Client: The target is a type II toxin-antitoxin system RelE/ParE family toxin from Acidobacteriota.

Target sequence: MAGSGDPQEGFAAGFTPAGPQKVKRTGLRLSEAAAADIVEQADRYKEQSGPPLAKRWEKAVTSALLRVLENPRAGTICTFRRAELSGVRRVPVAGFRKHLIFYQFRGAEILVLRVLHGARDLESLR

Starting nanobody: QVQLQESGGGLVQAGGSLRLSCAASERTLIFYAIGWFRQGPGKEREFAAAIVGLTGSTYYADSVKGRFTISRDNDKNTVYLQMNSLKPDDTAVYYCAAQGLENSDSLDNPDGYGYWGQGTQVTVSS

Backbone model:
């Protein structure tokens, strides 16, 4: 579902004679790498244990992403040396707790960077 | 909730092609499975194809396999149905529908889909 309830429709106290006023909602986007991580892991679970496990993985990742969308600041802050990884947060995938979703939340945008098994070092991957 | 709008229907000669689009409301596609269903004259609504927004996994009814291709563009929140080698039996109103992935059970059962577009007419003449 979309995130928490819609912001108020309408215009701010000031009046804008041209153009509509847009109400920002928190957006969530998967990087190409994160999308690939999710698909590759679904394929591995399907090969290991068949379609039901892969389906549970898809559902679990979806639920985790919805919770991030609802509360983007709840994730654990990560400390990395690379500047482009500044502000990265992580959350586990419930039911697959060794898998972590790494994301950045800036302004009204969430960018999911990777979905990795916890033994892998995000900083050493591209 | 999610709102869906189909487009791309029309009249085409047998053997021809059409591409249908299903535009979803913002931030919804990755959380959903999107299905295409069709209802021909005097027939029950039947499954044609589905795609999982999160992973891009695709599913097809036997009657369209090899002729129809479903795809998605998560950035545009749009699902496409490319229909090739059209036959008069493909004449129908085509509906896109969505179900949330976290609670999905079956992709080919219309009863599992809670959100439906208005439909777009496809007519295949001989």
């Amino acid at each position: 579902m979309a995130g928490s309830g819609d912001p108020q429709e309408g215009f701010a106290a000031g009046f804008t004679p041209a153009g509509p006023q847009k109400v920002k909602r928190t957006g969530l986007r998967l990087s190409e790498a994160a999308a690939a991580d999710i698909v590759e892991q679904a394929d591995r679970y399907k090969e290991q244990s068949g379609p039901p496990l892969a389906k549970r993985w898809e559902k679990a990742v979806t639920s985790a992403l919805l919770r991030v969308l609802e509360n983007p600041r709840a994730g654990t802050i990560c400390t990395f040396r690379r500047a482009e990884l500044s502000g990265v947060r992580r959350v586990p995938v419930a039911g697959f707790r060794k898998h972590l979703i790494f994301y950045q939340f800036r302004g009204a945008e969430i960018l999911v960077l990777r979905v990795l098994h916890g033994a892998r070092d995000l900083e050493s991957l591209r | 909730q999610v709102q869906l709008q189909e487009s791309g229907g029309g009249l085409v000669q047998a053997g021809g092609s059409l591409r249908l689009s299903c535009a979803a409301s913002e931030r919804t596609l990755i959380f959903y499975a999107i299905g295409w269903f069709r209802q021909g004259p005097g027939k029950e609504r039947e499954f044609a194809a589905a795609i999982v927004g999160l992973t891009g996994s695709t599913y097809y009814a036997d009657s369209v396999k090899g002729r129809f291709t479903i795809s998605r563009d998560n950035d545009k929140n749009t699902v496409y149905l490319q229909m090739n080698s059209l036959k008069p039996d493909d004449t129908a109103v085509y509906y896109c529908a969505a179900q949330g992935l976290e609670n999905s059970d079956s992709l080919d059962n219309p009863d599992g889909y809670g959100y439906w577009g208005q439909g777009t007419q496809v007519t295949v003449s001989s």

Consultant: Every structure and binding outcome here is computed rather than measured.

Client: Numbering sequentially along each chain, what does Ser57→Gly + Ser104→Gly do? In the binder, CDR2's Ser57 grazes target Glu58, and CDR3's Ser104 has a backbone hydrogen bond with target Lys59.

Consultant: It is expected to reduce affinity. Gly57 makes no lasting contact, and Gly104 only brushes Lys59. Glycine's flexibility may loosen both loops.

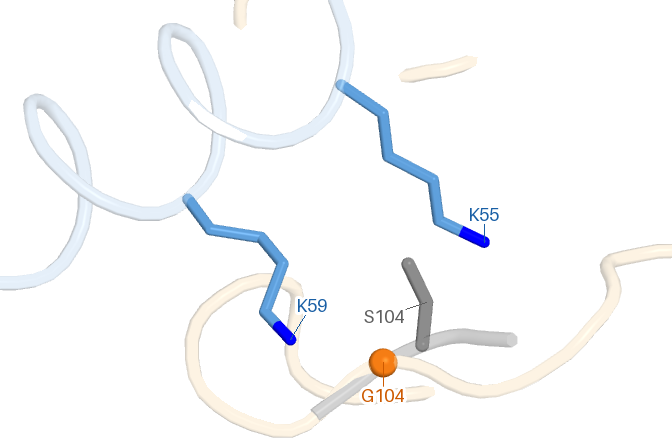
Ser104→Gly beside target Lys55 and Lys59, with the old side chain gray, the new orange and target residues blue. Here and below, any dashes link polar atoms that lie close in one sampled model; a bond that most other predictions lack is treated as absent in the text.

Client: What about Glu26→Asp + Ser104→Glu? Glu26, in CDR1, forms a salt bridge with target Arg25, while Ser104 bonds to Lys59.

Consultant: Predicted affinity falls sharply. The binder shifts and gains contacts elsewhere, but both new residues barely reach their partners. Aspartate keeps the charge yet may be too short for the bridge.

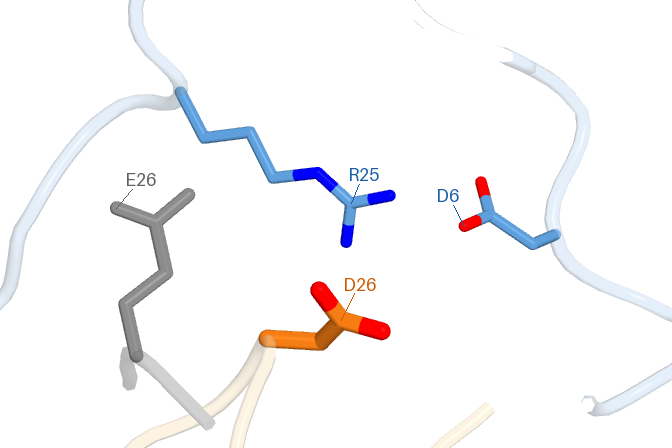
Glu26→Asp with target Asp6 and Arg25.

Client: And Thr55→Ser? This CDR2 threonine hydrogen-bonds to target Glu58 and rests against it.

Consultant: That is expected to reduce affinity greatly, and no reliable binding position emerges. Serine keeps the hydroxyl, so threonine's methyl probably matters, for packing or for holding the loop's shape.

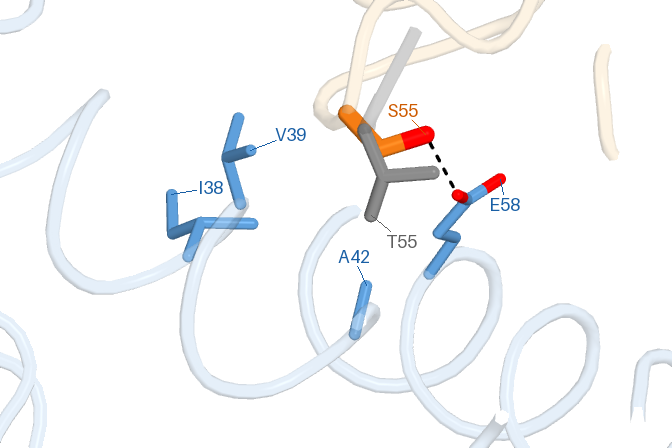
Thr55→Ser near target Ile38, Val39, Ala42 and Glu58.

Client: How does Phe31→Tyr + Glu102→Leu fare? CDR1's Phe31 lies against target Leu65, Leu66 and Leu69, and CDR3's Glu102 hydrogen-bonds to target Ser63.

Consultant: A large reduction in affinity is expected, with no dependable placement. A hydroxyl may sit poorly among those leucines, and Leu102's side chain cannot hydrogen-bond. Either could be responsible.

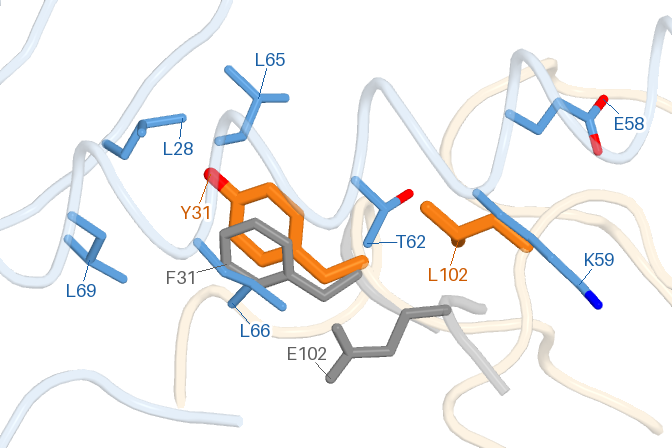
Phe31→Tyr + Glu102→Leu laid onto the earlier pose, with target residues including Thr62, Leu65, Leu66 and Leu69.

Client: Take Arg27→Tyr + Ser57→Arg. CDR1's Arg27 sits near the like-charged target Arg25, and Ser57 skims Glu58.

Consultant: This variant is expected to enhance affinity and becomes the running best. The binder shifts, Tyr27 has no lasting contact, and Arg57 lies along target Lys55 while forming a salt bridge with Glu58. The bridge, relief from repulsion, or both may help.

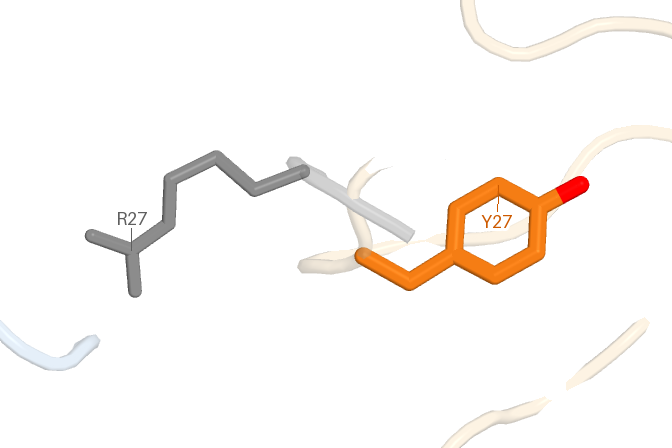
Arg27→Tyr, with the old binder laid onto the new pose and no target residue close enough to draw.

Client: From there, Ile30→Phe + Gln99→Asn? CDR1's Ile30 rests on target Leu30, while CDR3's Gln99 has no regular partner on the target.

Consultant: The pair is expected to reduce affinity steeply, leaving the binder's position uncertain. The ring may crowd the site, or the shorter amide may support CDR3 less well.

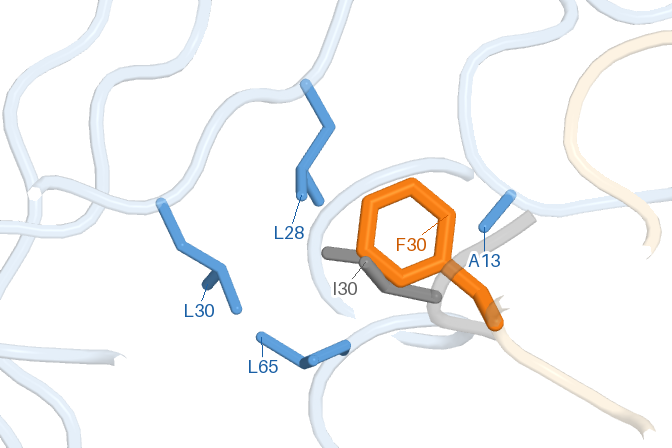
Ile30→Phe near target Ala13, Leu28, Leu30 and Leu65.

Client: What happens with Thr55→Phe + Tyr115→Asn? Thr55 bonds to Glu58, and CDR3's Tyr115 makes no consistent target contact.

Consultant: Modelled affinity drops far below the running best. The binder docks differently, with Phe55 against target Ile38, Val39 and Glu58, and Asn115 still without a partner. Losing threonine's hydrogen bond and compact shape may contribute.

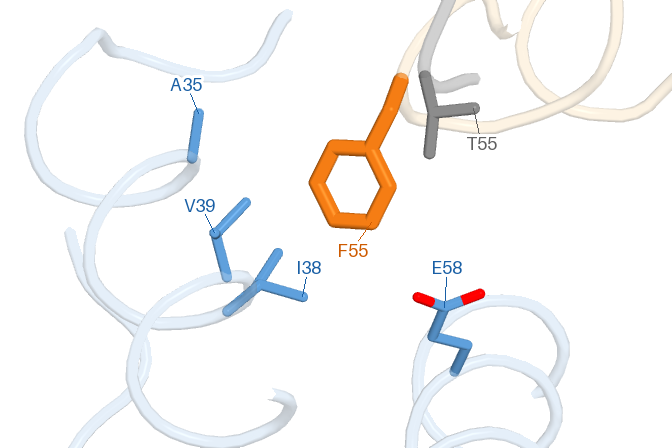
Thr55→Phe, with the old binder laid onto the new pose, near target Ile38, Val39 and Glu58.

Client: And Thr28→Tyr + Thr55→Ile? CDR1's Thr28 just reaches target Leu28, while Thr55 holds Glu58.

Consultant: Affinity is expected to be much reduced. Tyr28 hydrogen-bonds to target Thr26's backbone and meets Leu69, and Ile55 touches Ile38 and Val39. However, the binder shifts, losing the bonds from positions 55 and 104. Given the serine result, position 55 seems to need both branching and a hydroxyl, though Tyr28 may share the blame.

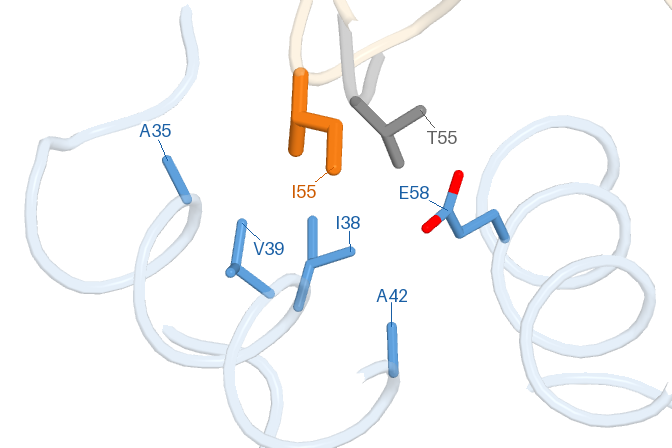
Thr55→Ile near target Ile38, Val39 and Glu58.

Client: What of Ile30→Phe alone, replacing the side chain on target Leu30?

Consultant: It is expected to reduce affinity. Phe30 reaches both Leu28 and Leu30 of the target, but the binder shifts, perhaps to accommodate the ring. Touching more need not mean fitting better.

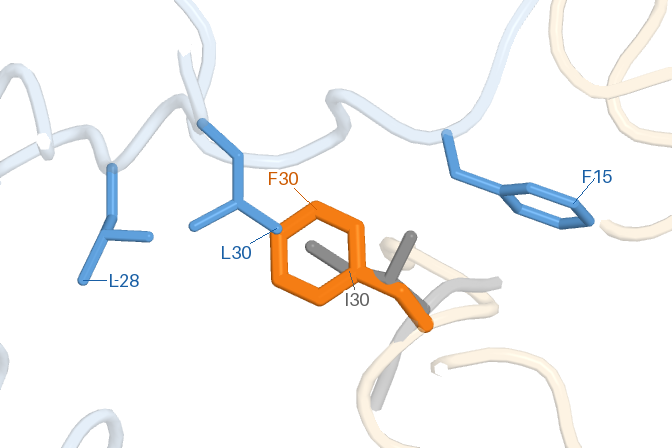
Ile30→Phe, with the old binder laid onto the new pose, beside target Phe15, Leu28 and Leu30.

Client: How about Ile30→Val + Leu54→Asn? Ile30 meets Leu30, and CDR2's Leu54 nestles against target Ile38, Glu58 and Val61.

Consultant: The predictions show a large loss of affinity and no trustworthy arrangement. Asparagine brings a polar amide to a mostly hydrophobic patch, and valine shortens another hydrophobic contact, so both may hurt.

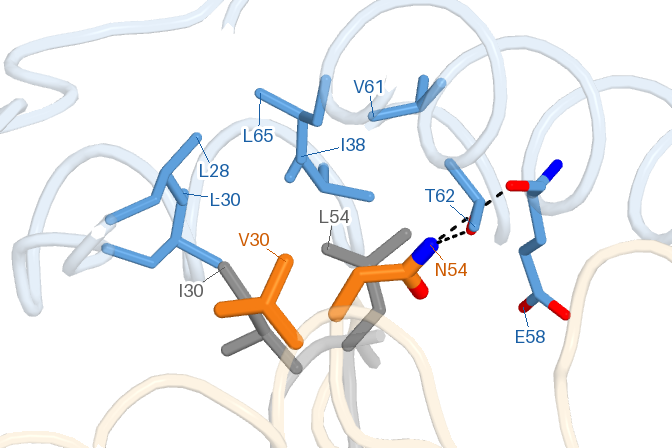
Ile30→Val + Leu54→Asn, with target residues including Leu30, Ile38, Glu58 and Val61.

Client: And Gln99→Asn by itself, where glutamine has no lasting target contact?

Consultant: Reduced affinity is expected. Asn99 also lacks a partner, but the binder shifts: its Asp105 gains a salt bridge with Lys59, its Phe31 reaches target Thr62, and its Glu102 leaves Leu66. The effect is probably indirect, through loop shape.

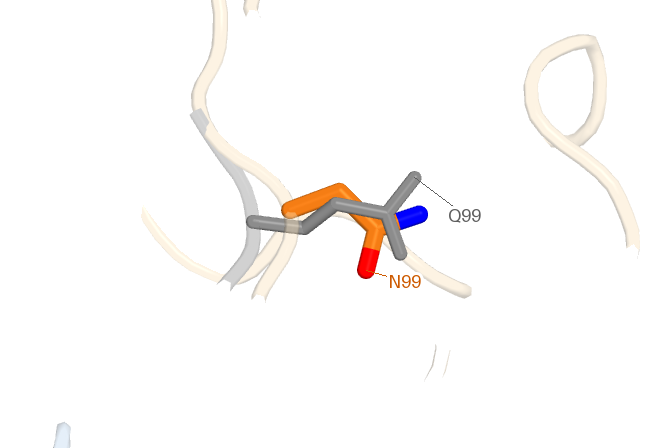
Gln99→Asn, with the old binder laid onto the new pose and no target residue within drawing range.

Client: What does Thr28→Asp + Glu102→Ala give? Thr28 brushes Leu28, while Glu102 bonds to Ser63 and lies against it and Leu66.

Consultant: Affinity is expected to stay about level, so the running best stands. With a shift, Asp28 meets target Thr26, Ala102 still touches Ser63, and Phe31 gains Thr62. These contacts may offset the lost hydrogen bond, or that bond may matter little.

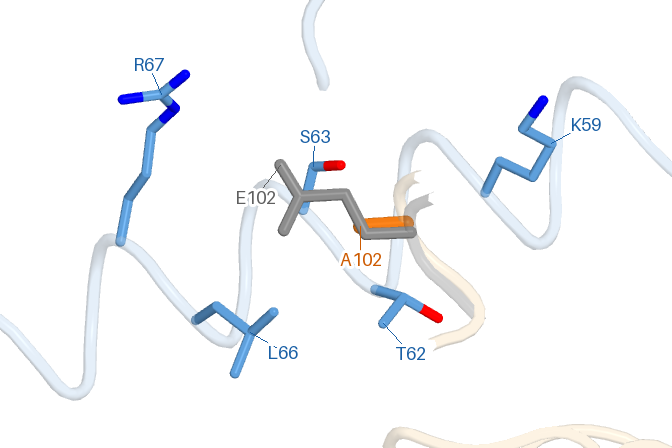
Glu102→Ala near target Ser63, Leu66 and Arg67.

Client: Consider Tyr27→Arg + Gly53→Ala, in CDR1 and CDR2. Neither old residue consistently touches the target.

Consultant: Together they are expected to enhance affinity, giving a new running best. The binder shifts, the restored Arg27 grazes Leu66 and Leu69, and Ala53 has no regular contact. Those contacts explain little, though alanine might stiffen CDR2. Arginine's return suggests that Arg57 drove the earlier gain.

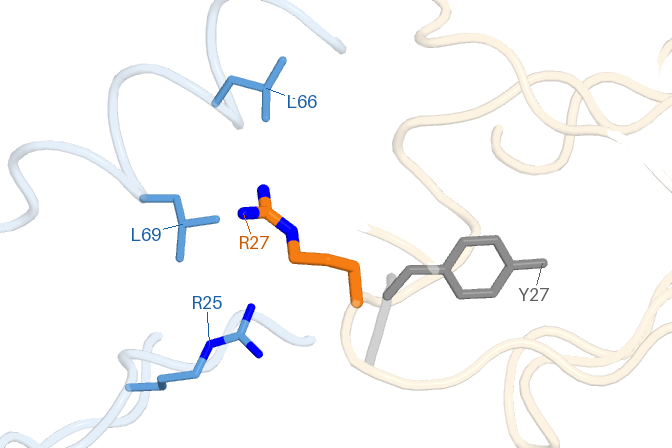
Tyr27→Arg with target Arg25, Leu66 and Leu69.

Client: On that design, Gly100→Leu? This CDR3 glycine has no steady hold on the target.

Consultant: The substitution is expected to enhance affinity and joins the running best. Leu100 settles against Leu66, while the binder's Leu101 gains Lys59 and its Glu102 forms a salt bridge with target Arg67. Leucine probably covers available hydrophobic surface and steadies the loop.

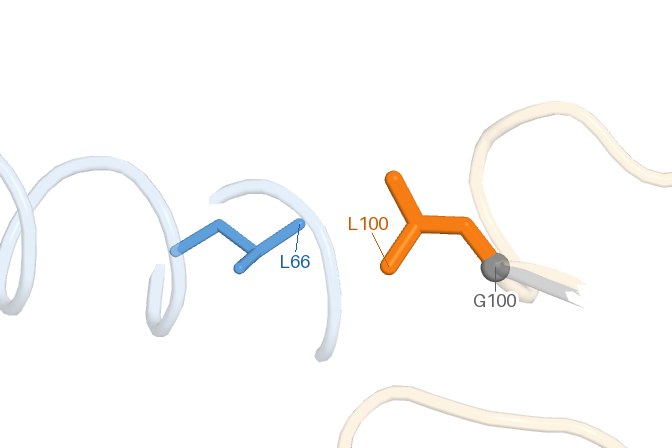
Gly100→Leu, with the old binder laid onto the new pose, beside target Leu66.

Client: And Leu54→Phe + Gly114→Ser? Leu54 now sits on Ile38 and Val61, and CDR3's Gly114 has no regular target contact.

Consultant: A severe reduction in affinity is expected, with no convincing placement. Phenylalanine may be too bulky for that patch, although serine could also distort CDR3.

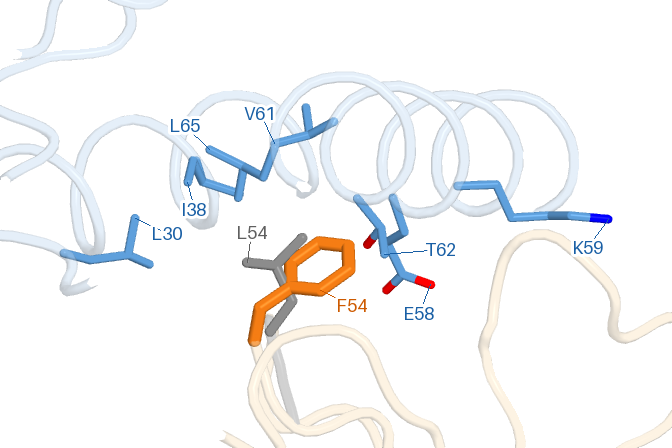
Leu54→Phe laid onto the earlier pose, with target residues including Ile38, Glu58 and Val61.

Client: Which design is best overall?

Consultant: The one carrying Gly53→Ala + Ser57→Arg + Gly100→Leu. Its interface is confidently modelled, and its predicted affinity is far above the starting nanobody's.

Final sequence: QVQLQESGGGLVQAGGSLRLSCAASERTLIFYAIGWFRQGPGKEREFAAAIVALTGRTYYADSVKGRFTISRDNDKNTVYLQMNSLKPDDTAVYYCAAQLLENSDSLDNPDGYGYWGQGTQVTVSS

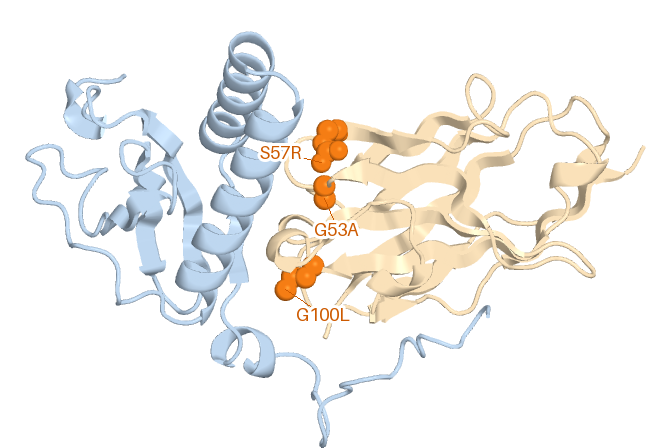
The whole final complex, with the target pale blue, the binder pale orange and side chains that differ from the start as orange spheres.

Client: So what does this target want from a binder?

Consultant: The predictions favor well-fitted hydrophobic side chains on its helices: Phe31 on target Thr62, Leu65, Leu66 and Leu69, Leu54 on Ile38 and Val61, Leu100 on Leu66, and Leu101 along Glu58, Lys59 and Thr62.

Around these, they favor the binder's small, branched Thr55 hydrogen-bonding to target Glu58, and its long, positive Arg57 pairing with that same glutamate. Binder Glu26 reaches target Arg25, and binder Ser104 keeps a backbone bond with Lys59. Binder Glu102 engages Ser63 and Arg67, though an earlier design tolerates alanine there in a pair.

The clearest changes to avoid in the binder are shrinking Thr55 to serine, enlarging Ile30 to phenylalanine and shortening Gln99. Paired substitutions also caution against removing the hydroxyl at 55, polar or bulky replacements at 54, tyrosine at 31, aspartate at 26, and glycine or glutamate at 104.